Engineer: The target is a bacterial PIN domain-containing protein, and the binder is a nanobody. What makes this site hard?

Analyst: It mixes two kinds of chemistry. W19, L20, L50 and L67 on the target offer greasy surface, which rewards nonpolar side chains that shut out water. Around them sit charged residues: R21, R53 and R59 on one hand, E27 and E30 on the other. A binder has to cover the grease without leaving those charges unpaired.

Engineer: Here are the sequences we start from.
Target: MPGSVSGPAVLDASAVLAWLRAEPGAEVVETYLDAAVLSAVNLSEVYQKLAQRGVDADRTLRQLRTLGIRAEPVTAADAVTAATLWPATRAAGLSLGDRCCLALATRLDGPAITADTAWTALDVGVTVVPIR
Starting nanobody, the first template: QVQLQESGGGLVQAGGSLRLSCAASGRTFSRYIMGWFRQAPGKEREFVAAVLWSGALTYYADSVKGRFTISRDNAKNTVFLQMNSLKPEDTAVYYCAGSKADLLTDRPEEYEYWGKGTQVTVSS

Folding the sequences together gives this model.
Amino acid sequence: MPGSVSGPAVLDASAVLAWLRAEPGAEVVETYLDAAVLSAVNLSEVYQKLAQRGVDADRTLRQLRTLGIRAEPVTAADAVTAATLWPATRAAGLSLGDRCCLALATRLDGPAITADTAWTALDVGVTVVPIR
Amino acid sequence: QVQLQESGGGLVQAGGSLRLSCAASGRTFSRYIMGWFRQAPGKEREFVAAVLWSGALTYYADSVKGRFTISRDNAKNTVFLQMNSLKPEDTAVYYCAGSKADLLTDRPEEYEYWGKGTQVTVSS
């Protein structure tokens, strides 16, 4: 809903990668980049994908930080929250990384931004914004 | 086929400025990484700058940081290189290039499309 004073947009790995690769929905991700956050687990996933392609992942992550995108650690509380999300997310196949993204969105009281439309049907206690 | 055409080159005195443009035809590059490379006589083509599809991220060679600015206008299918504080060492043919690579890259082999180049000559 417009006018929320809630916390920052929390990007999952799929949203970051879609933006970097100019996939469908990349323009939507662009609108959320100011002060966006990324769970350290999702950071790891992005780094892995970049490194697998032989790309300079360190440079890319420095550039994301320059834009104002910051990584957030996974806290013990986040880990527990991610575990409690399993019953609501298991049928849709959300990974631990996906649940850590949702846990961070819960802690920061912000929307979760994803390229995975399966998230929109889930009762996960945070606003989910699909990019396509 | 995609064609890239550079313009804006020329002769300029050291300390001066030039703005290069690269217009694309045959397809839109709004989804491409765009870059500038340069090649001086007897040297290998070297990376100058690159810009992400949206314009939000840029990357520069150390030799041009602070002096050159890459930008793009996706509505006009054009990429620019603003070159300030030019030095004789900047003398080269400048090439515009485009890539569907996942990320900003300084590796010329990652770029699929290349312009014909424009000469920049910086006199002392």

Analyst: One caution first. The structures are models, and every change in binding discussed here is computed, not measured; whether any of these designs really binds is unknown.

Engineer: Begin with A56L, in CDR2. In the template, A56 is a small side chain resting against the target's W19. Would the A56L variant bind the target weaker than the template, or stronger?

Analyst: Stronger, most likely, by a plain margin in the predictions. L56 still covers W19 and now reaches the target's E30 as well. The likely reason is size: leucine offers more nonpolar surface than alanine. L56 joins the template.

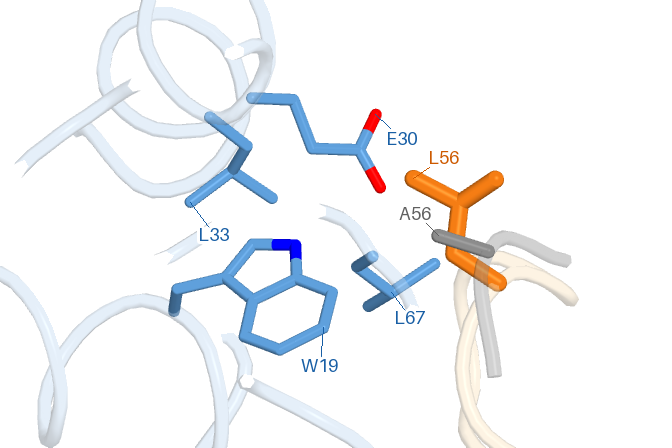
A56L in close-up, with the old side chain in gray, the new one in orange, and the target's W19, E30, L33 and L67 in blue. Each close-up shows one of several predicted models, with close polar atoms joined by dashes; the description keeps to bonds found in a majority of the models.

Engineer: Next is a double mutant, T28D+L103G. T28, in CDR1, has no steady contact with the target. L103, in CDR3, nestles among the target's L20, R21, L50, R53 and V55. Does T28D+L103G give this binder better affinity than the template has?

Analyst: No, poorer affinity is predicted, and plainly so. The model can't settle on a placement for either new residue. Glycine has no side chain to fill the space L103 occupied, which may be the cause, but this pair alone can't separate the two mutations. The template stays.

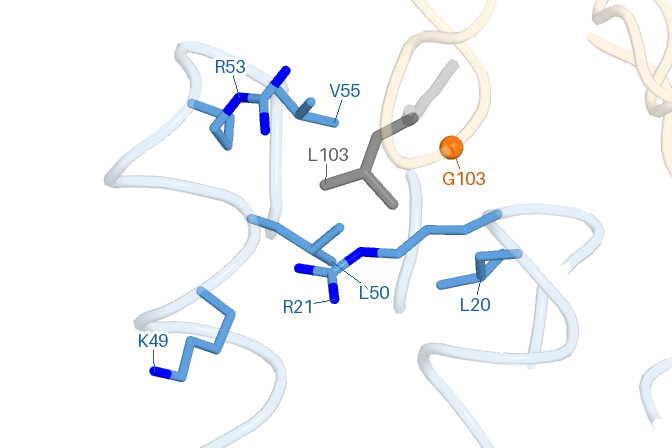
L103G in close-up, with the target's L20, R21, K49, L50, R53 and V55.

Engineer: Then take L103G alone, on the same template, where L103 has those same five neighbors. Is the variant better, worse, or the same for binding the target?

Analyst: Worse, by prediction, and again plainly. G103 has no reliable placement. So the glycine is enough to cause a loss without D28, probably because the nonpolar side chain is gone. That still doesn't tell us what D28 does. The template is unchanged.

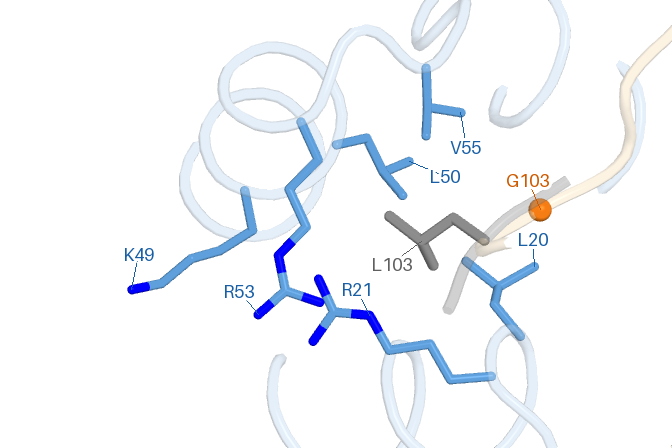
L103G as a single mutation, beside the target's L20, R21, K49, L50, R53 and V55.

Engineer: Now L52F+Y59H, both in CDR2. L52 lies against the target's W19 and L20. Y59 hydrogen-bonds to the target's D56 and stacks against its R59. Would this variant bind weaker than the template, or stronger?

Analyst: Weaker, most likely, and the predicted drop is large. Neither F52 nor H59 gets a trustworthy position, so there are no new contacts to interpret. Phenylalanine is bulkier than leucine, and histidine is smaller than tyrosine, but the pair doesn't show which change matters. The template stays.

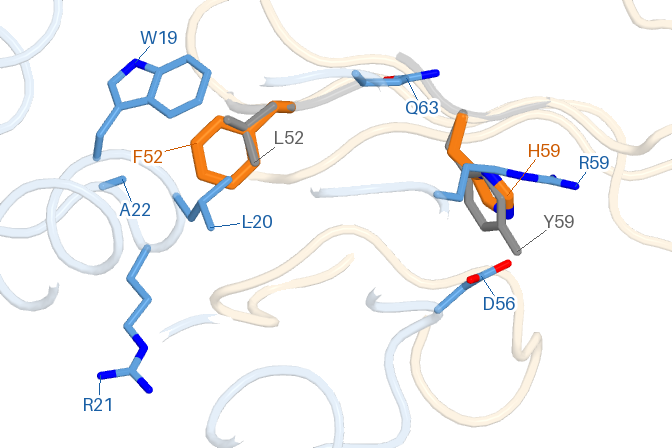
L52F and Y59H laid onto the earlier design's pose, near the target's W19, L20, R21, A22, D56, R59 and Q63.

Engineer: Consider T58N+R107Q. T58, in CDR2, uses its backbone to hydrogen-bond to the target's Q63. R107, in CDR3, only grazes the target's R53 and G54. Does T58N+R107Q give better affinity than the template has?

Analyst: No, the prediction is poorer affinity, a plain loss. Neither N58 nor Q107 is placed with confidence. The contacts don't explain the result: the bond at 58 comes from the backbone, which asparagine also has, and R107 was doing little. The blame can't be divided, and the template holds.

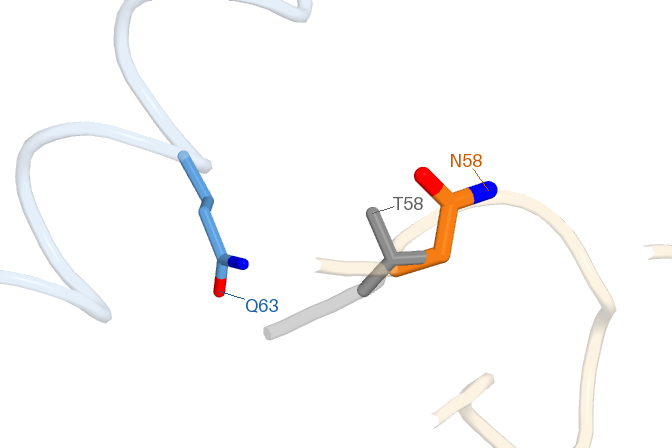
T58N in close-up, with the target's Q63.

Engineer: Back to position 56 with L56W. In the template, L56 covers the target's W19 and touches E30. Is the L56W variant better, worse, or the same for binding?

Analyst: Worse, and the model expects a large loss. W56 has no dependable placement. Tryptophan is nonpolar too, so grease alone isn't the issue; it is probably too big for a spot that leucine fills well. L56 stays in the template.

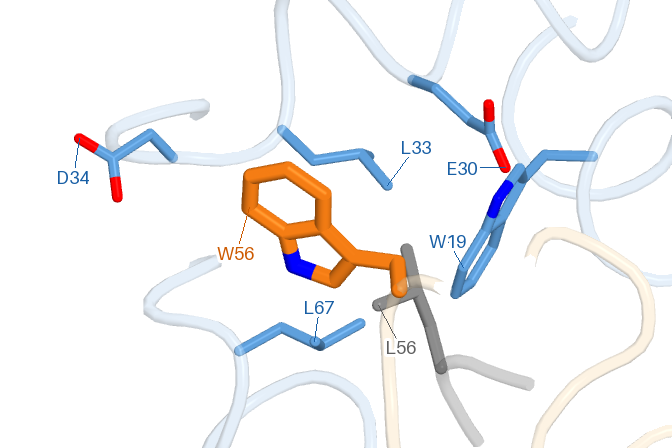
L56W in close-up, with the target's W19, E30, L33, D34 and L67.

Engineer: T28D returns, this time with L52N. T28 has no steady contact, and L52 lies on the target's W19 and L20. Would T28D+L52N bind weaker than the template, or stronger?

Analyst: Stronger, most likely, a plain gain in the predictions. Yet D28 still makes no steady contact, and N52 merely brushes W19. Elsewhere, the binder's L56 picks up the target's L67. That may help, but the contacts don't really explain the gain, and neither mutation can claim it alone. Both D28 and N52 enter the template.

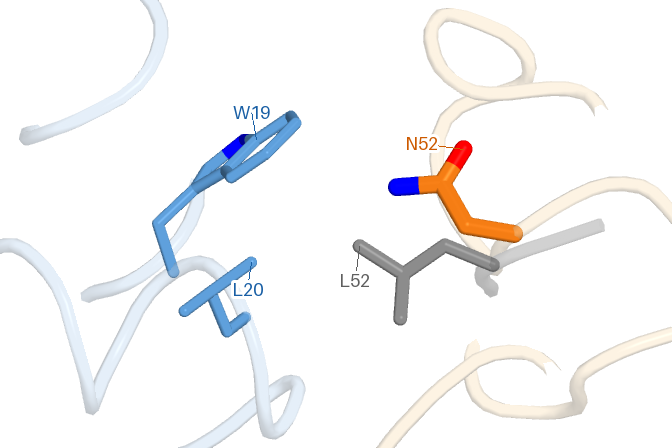
L52N in close-up, with the target's W19 and L20.

Engineer: The next mutant is L57D+Y59F, again in CDR2. L57 sits against the target's W19, Q63 and L67. Y59 both stacks on the target's R59 and hydrogen-bonds to it. Does this pair give better affinity than the template has?

Analyst: No, much poorer affinity is predicted. Neither D57 nor F59 is confidently placed. Aspartate puts a charge where leucine met mostly nonpolar surface, and phenylalanine lacks tyrosine's hydroxyl. Either could hurt, and nothing here separates them. The template keeps L57 and Y59.

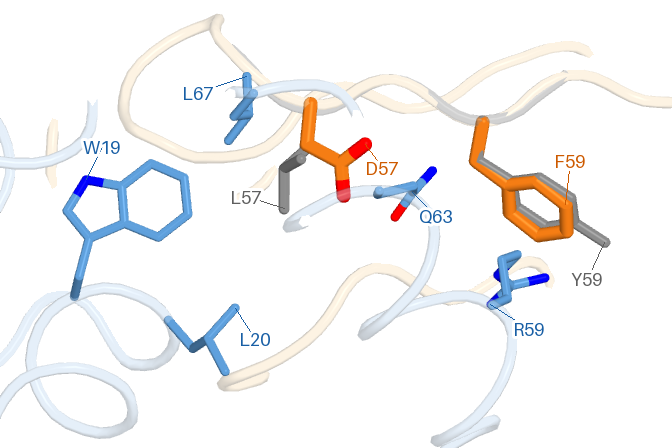
L57D and Y59F laid onto the earlier design's pose, near the target's W19, L20, R59, Q63 and L67.

Engineer: In CDR3, try D102N. D102 forms a salt bridge with the target's R53. Is the D102N variant better, worse, or the same for binding the target?

Analyst: Better, according to the predictions, and plainly. N102 gives up the salt bridge; its side chain instead hydrogen-bonds to the backbone of the target's R21 and lies against that residue. Asparagine is polar but uncharged, so it can still hydrogen-bond. Why that trade should come out ahead isn't clear from the contacts. N102 goes into the template.

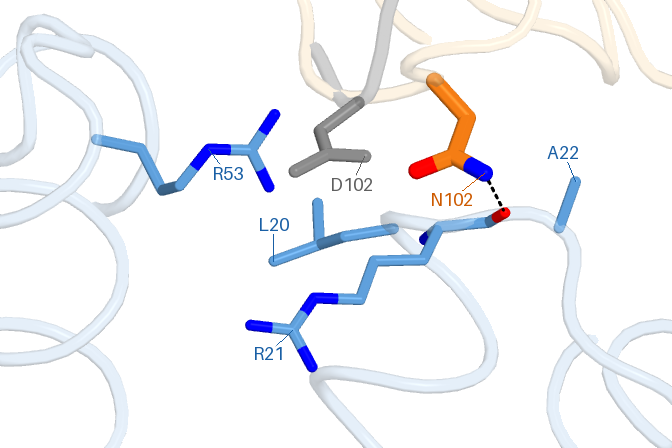
D102N in close-up, with the target's L20, R21, A22 and R53.

Engineer: Now N52M+E110F. N52, in CDR2, brushes the target's W19, and E110, in CDR3, has only a faint contact with R53. Would this variant bind weaker than the template, or stronger?

Analyst: Stronger, most likely, with another plain predicted gain. M52 now rests firmly on W19, and F110 lies against R53. Nearby, the binder's W53 also reaches the target's E30, and S54 hydrogen-bonds to it. Two larger nonpolar side chains probably add useful contact, though their shares can't be told apart. M52 and F110 are both carried forward.

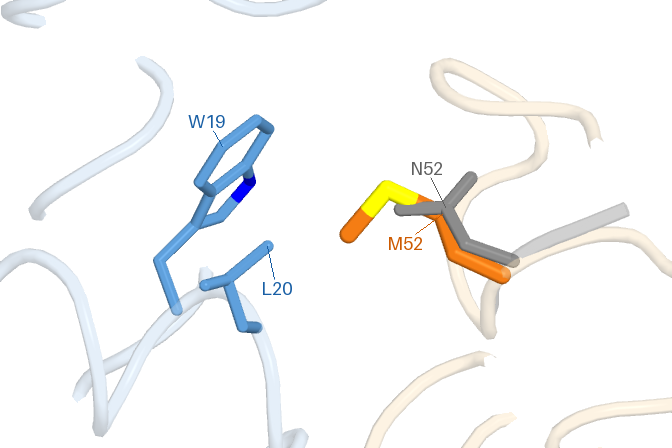
N52M in close-up, with the target's W19 and L20.

Engineer: The template has changed a good deal, so L103G is worth asking about again. L103 still touches the target's L20, R21, L50, R53 and V55. Does L103G give better affinity than this template has?

Analyst: No, far poorer affinity is predicted. G103 again lacks a reliable position. The new residues around the interface don't appear to make up for the leucine, which fits the earlier inference that its nonpolar bulk is needed. The template stays.

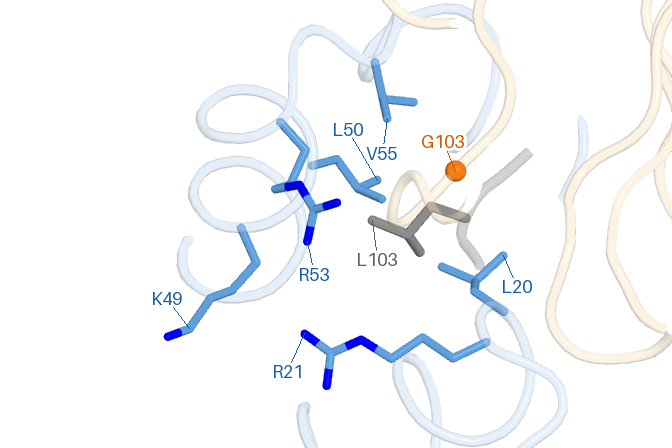
L103G in the updated template, with the target's L20, R21, K49, L50, R53 and V55.

Engineer: Move to CDR1 with R31W. The side chain of R31 hydrogen-bonds to the backbone of the target's A22 and forms a salt bridge with E27. Is R31W better, worse, or the same for binding?

Analyst: Worse, with a large predicted loss. W31 has no confident placement. Tryptophan carries no positive charge, so it can't pair with E27 as arginine does, and that is the likeliest reason. R31 remains.

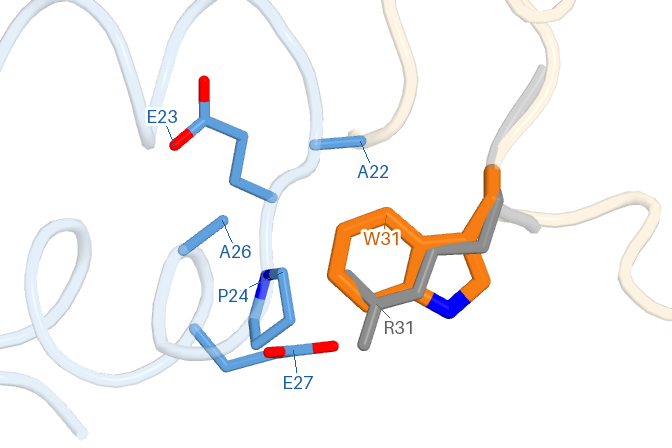
R31W laid onto the earlier design's pose, with the target's A22, E23, P24, A26 and E27.

Engineer: What about R31Y, at the same position and with the same contacts to lose? Tyrosine is aromatic but can also hydrogen-bond. Would it bind weaker than the template, or stronger?

Analyst: Weaker, most likely, a plain loss though not ranked as severe as the tryptophan's. Y31 is well placed: it rests on A22 and E27 and hydrogen-bonds to E27. Even so, it has no charge to offer that glutamate, which probably explains the shortfall. The template keeps R31.

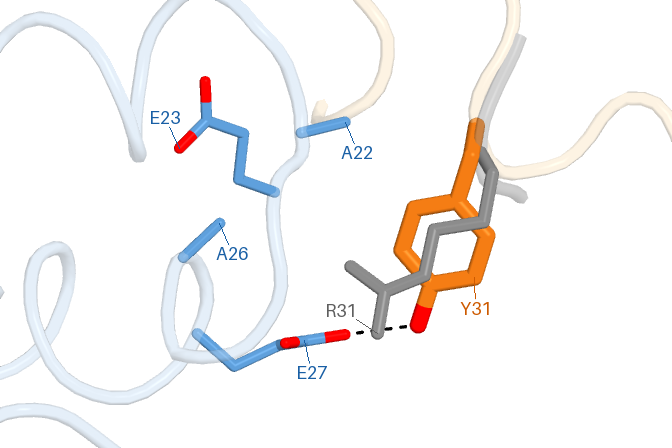
R31Y in close-up, with the target's A22, E23, A26 and E27.

Engineer: Next, M52N+L103G. M52 covers the target's W19, and L103 has its usual five neighbors. Does the pair give better affinity than the template has?

Analyst: No, poorer affinity is expected, by a plain margin. N52 skims W19, G103 keeps only a trace of contact with V55, and the binder's W53 lets go of E30. Both mutations remove nonpolar surface, which is the probable cause. The pair can't say how much M52 matters by itself. The template is unchanged.

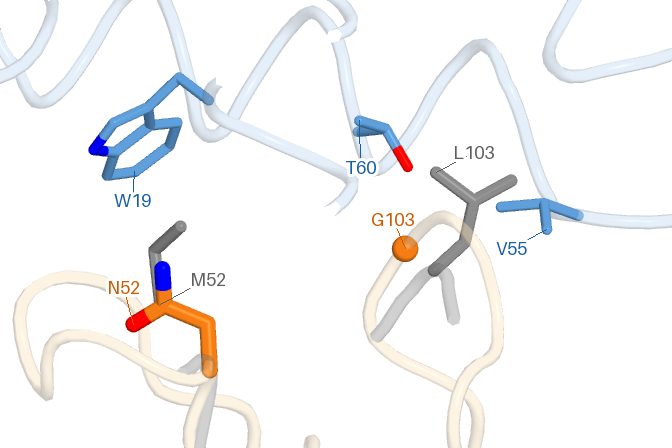
M52N and L103G, with the old binder laid onto the new pose, near the target's W19, V55 and T60.

Engineer: Now W53F+L103F. W53, in CDR2, hydrogen-bonds through its side chain to the backbone of the target's W19 and covers W19, A22, A26, E27 and E30. L103 sits among L20, R21, L50, R53 and V55. Is this variant better, worse, or the same for binding?

Analyst: Worse, and by a large predicted margin. Neither phenylalanine is confidently placed. F53 can't make the side-chain hydrogen bond that W53 makes, while F103 changes the shape of a leucine that already fits. Either could be responsible. The template stands.

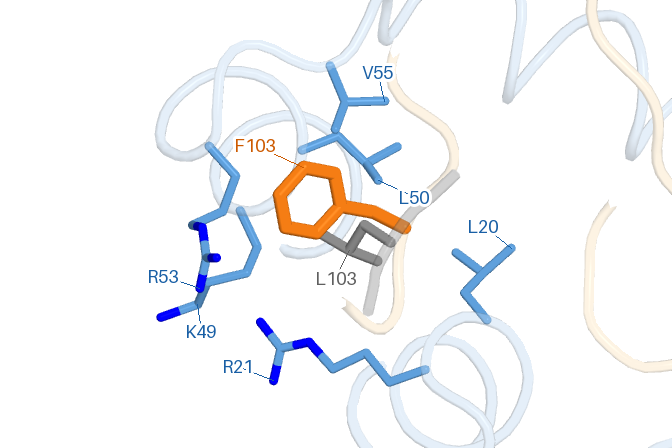
L103F laid onto the earlier design's pose, with the target's L20, R21, K49, L50, R53 and V55.

Engineer: Which design stands at the end?

Analyst: The template that carries T28D, L52M, A56L, D102N and E110F. It is predicted to bind far better than the starting nanobody, and its modelled interface is confident.
Final nanobody: QVQLQESGGGLVQAGGSLRLSCAASGRDFSRYIMGWFRQAPGKEREFVAAVMWSGLLTYYADSVKGRFTISRDNAKNTVFLQMNSLKPEDTAVYYCAGSKANLLTDRPEFYEYWGKGTQVTVSS

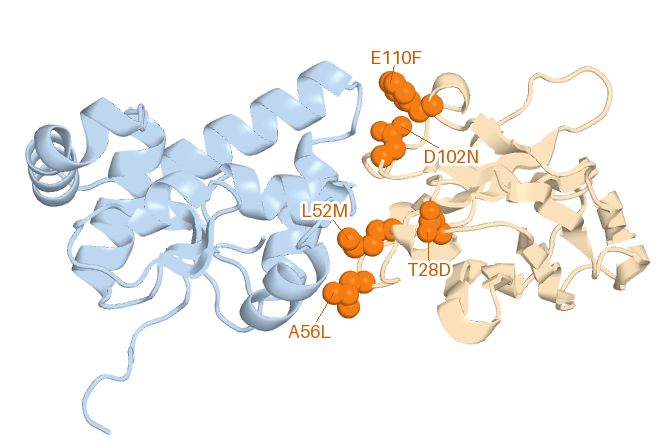
The whole final complex, with the target in pale blue, the binder in pale orange, and the side chains that differ from the start as orange spheres.

Engineer: So what does this target want from a binder?

Analyst: The predictions favor a nonpolar CDR2 over the target's W19. Position 56 wants a mid-sized nonpolar side chain: leucine ranks above both alanine and tryptophan. L57 and W53 are worth keeping, though each was changed only alongside another residue. Position 52 is less settled. Methionine and asparagine both appear in gains, and phenylalanine in a loss, always with a partner.

In CDR3, keep leucine at 103, where it meets L20, L50 and V55. Glycine there loses every time, alone or paired; phenylalanine was tried only in a losing pair. Asparagine at 102 suits the stretch by R21, and an aromatic at 110 may suit R53.

For the charges, keep arginine at 31 to pair with E27, since neither tryptophan nor tyrosine replaces it. Y59 beside R59 and T58 beside Q63 look worth keeping, with doubt, because their changes were never isolated. The aspartate at 28 touches nothing steadily, so its value is open. Above all, avoid emptying the pocket around L103, overfilling the space at 56, or giving up the positive charge at 31.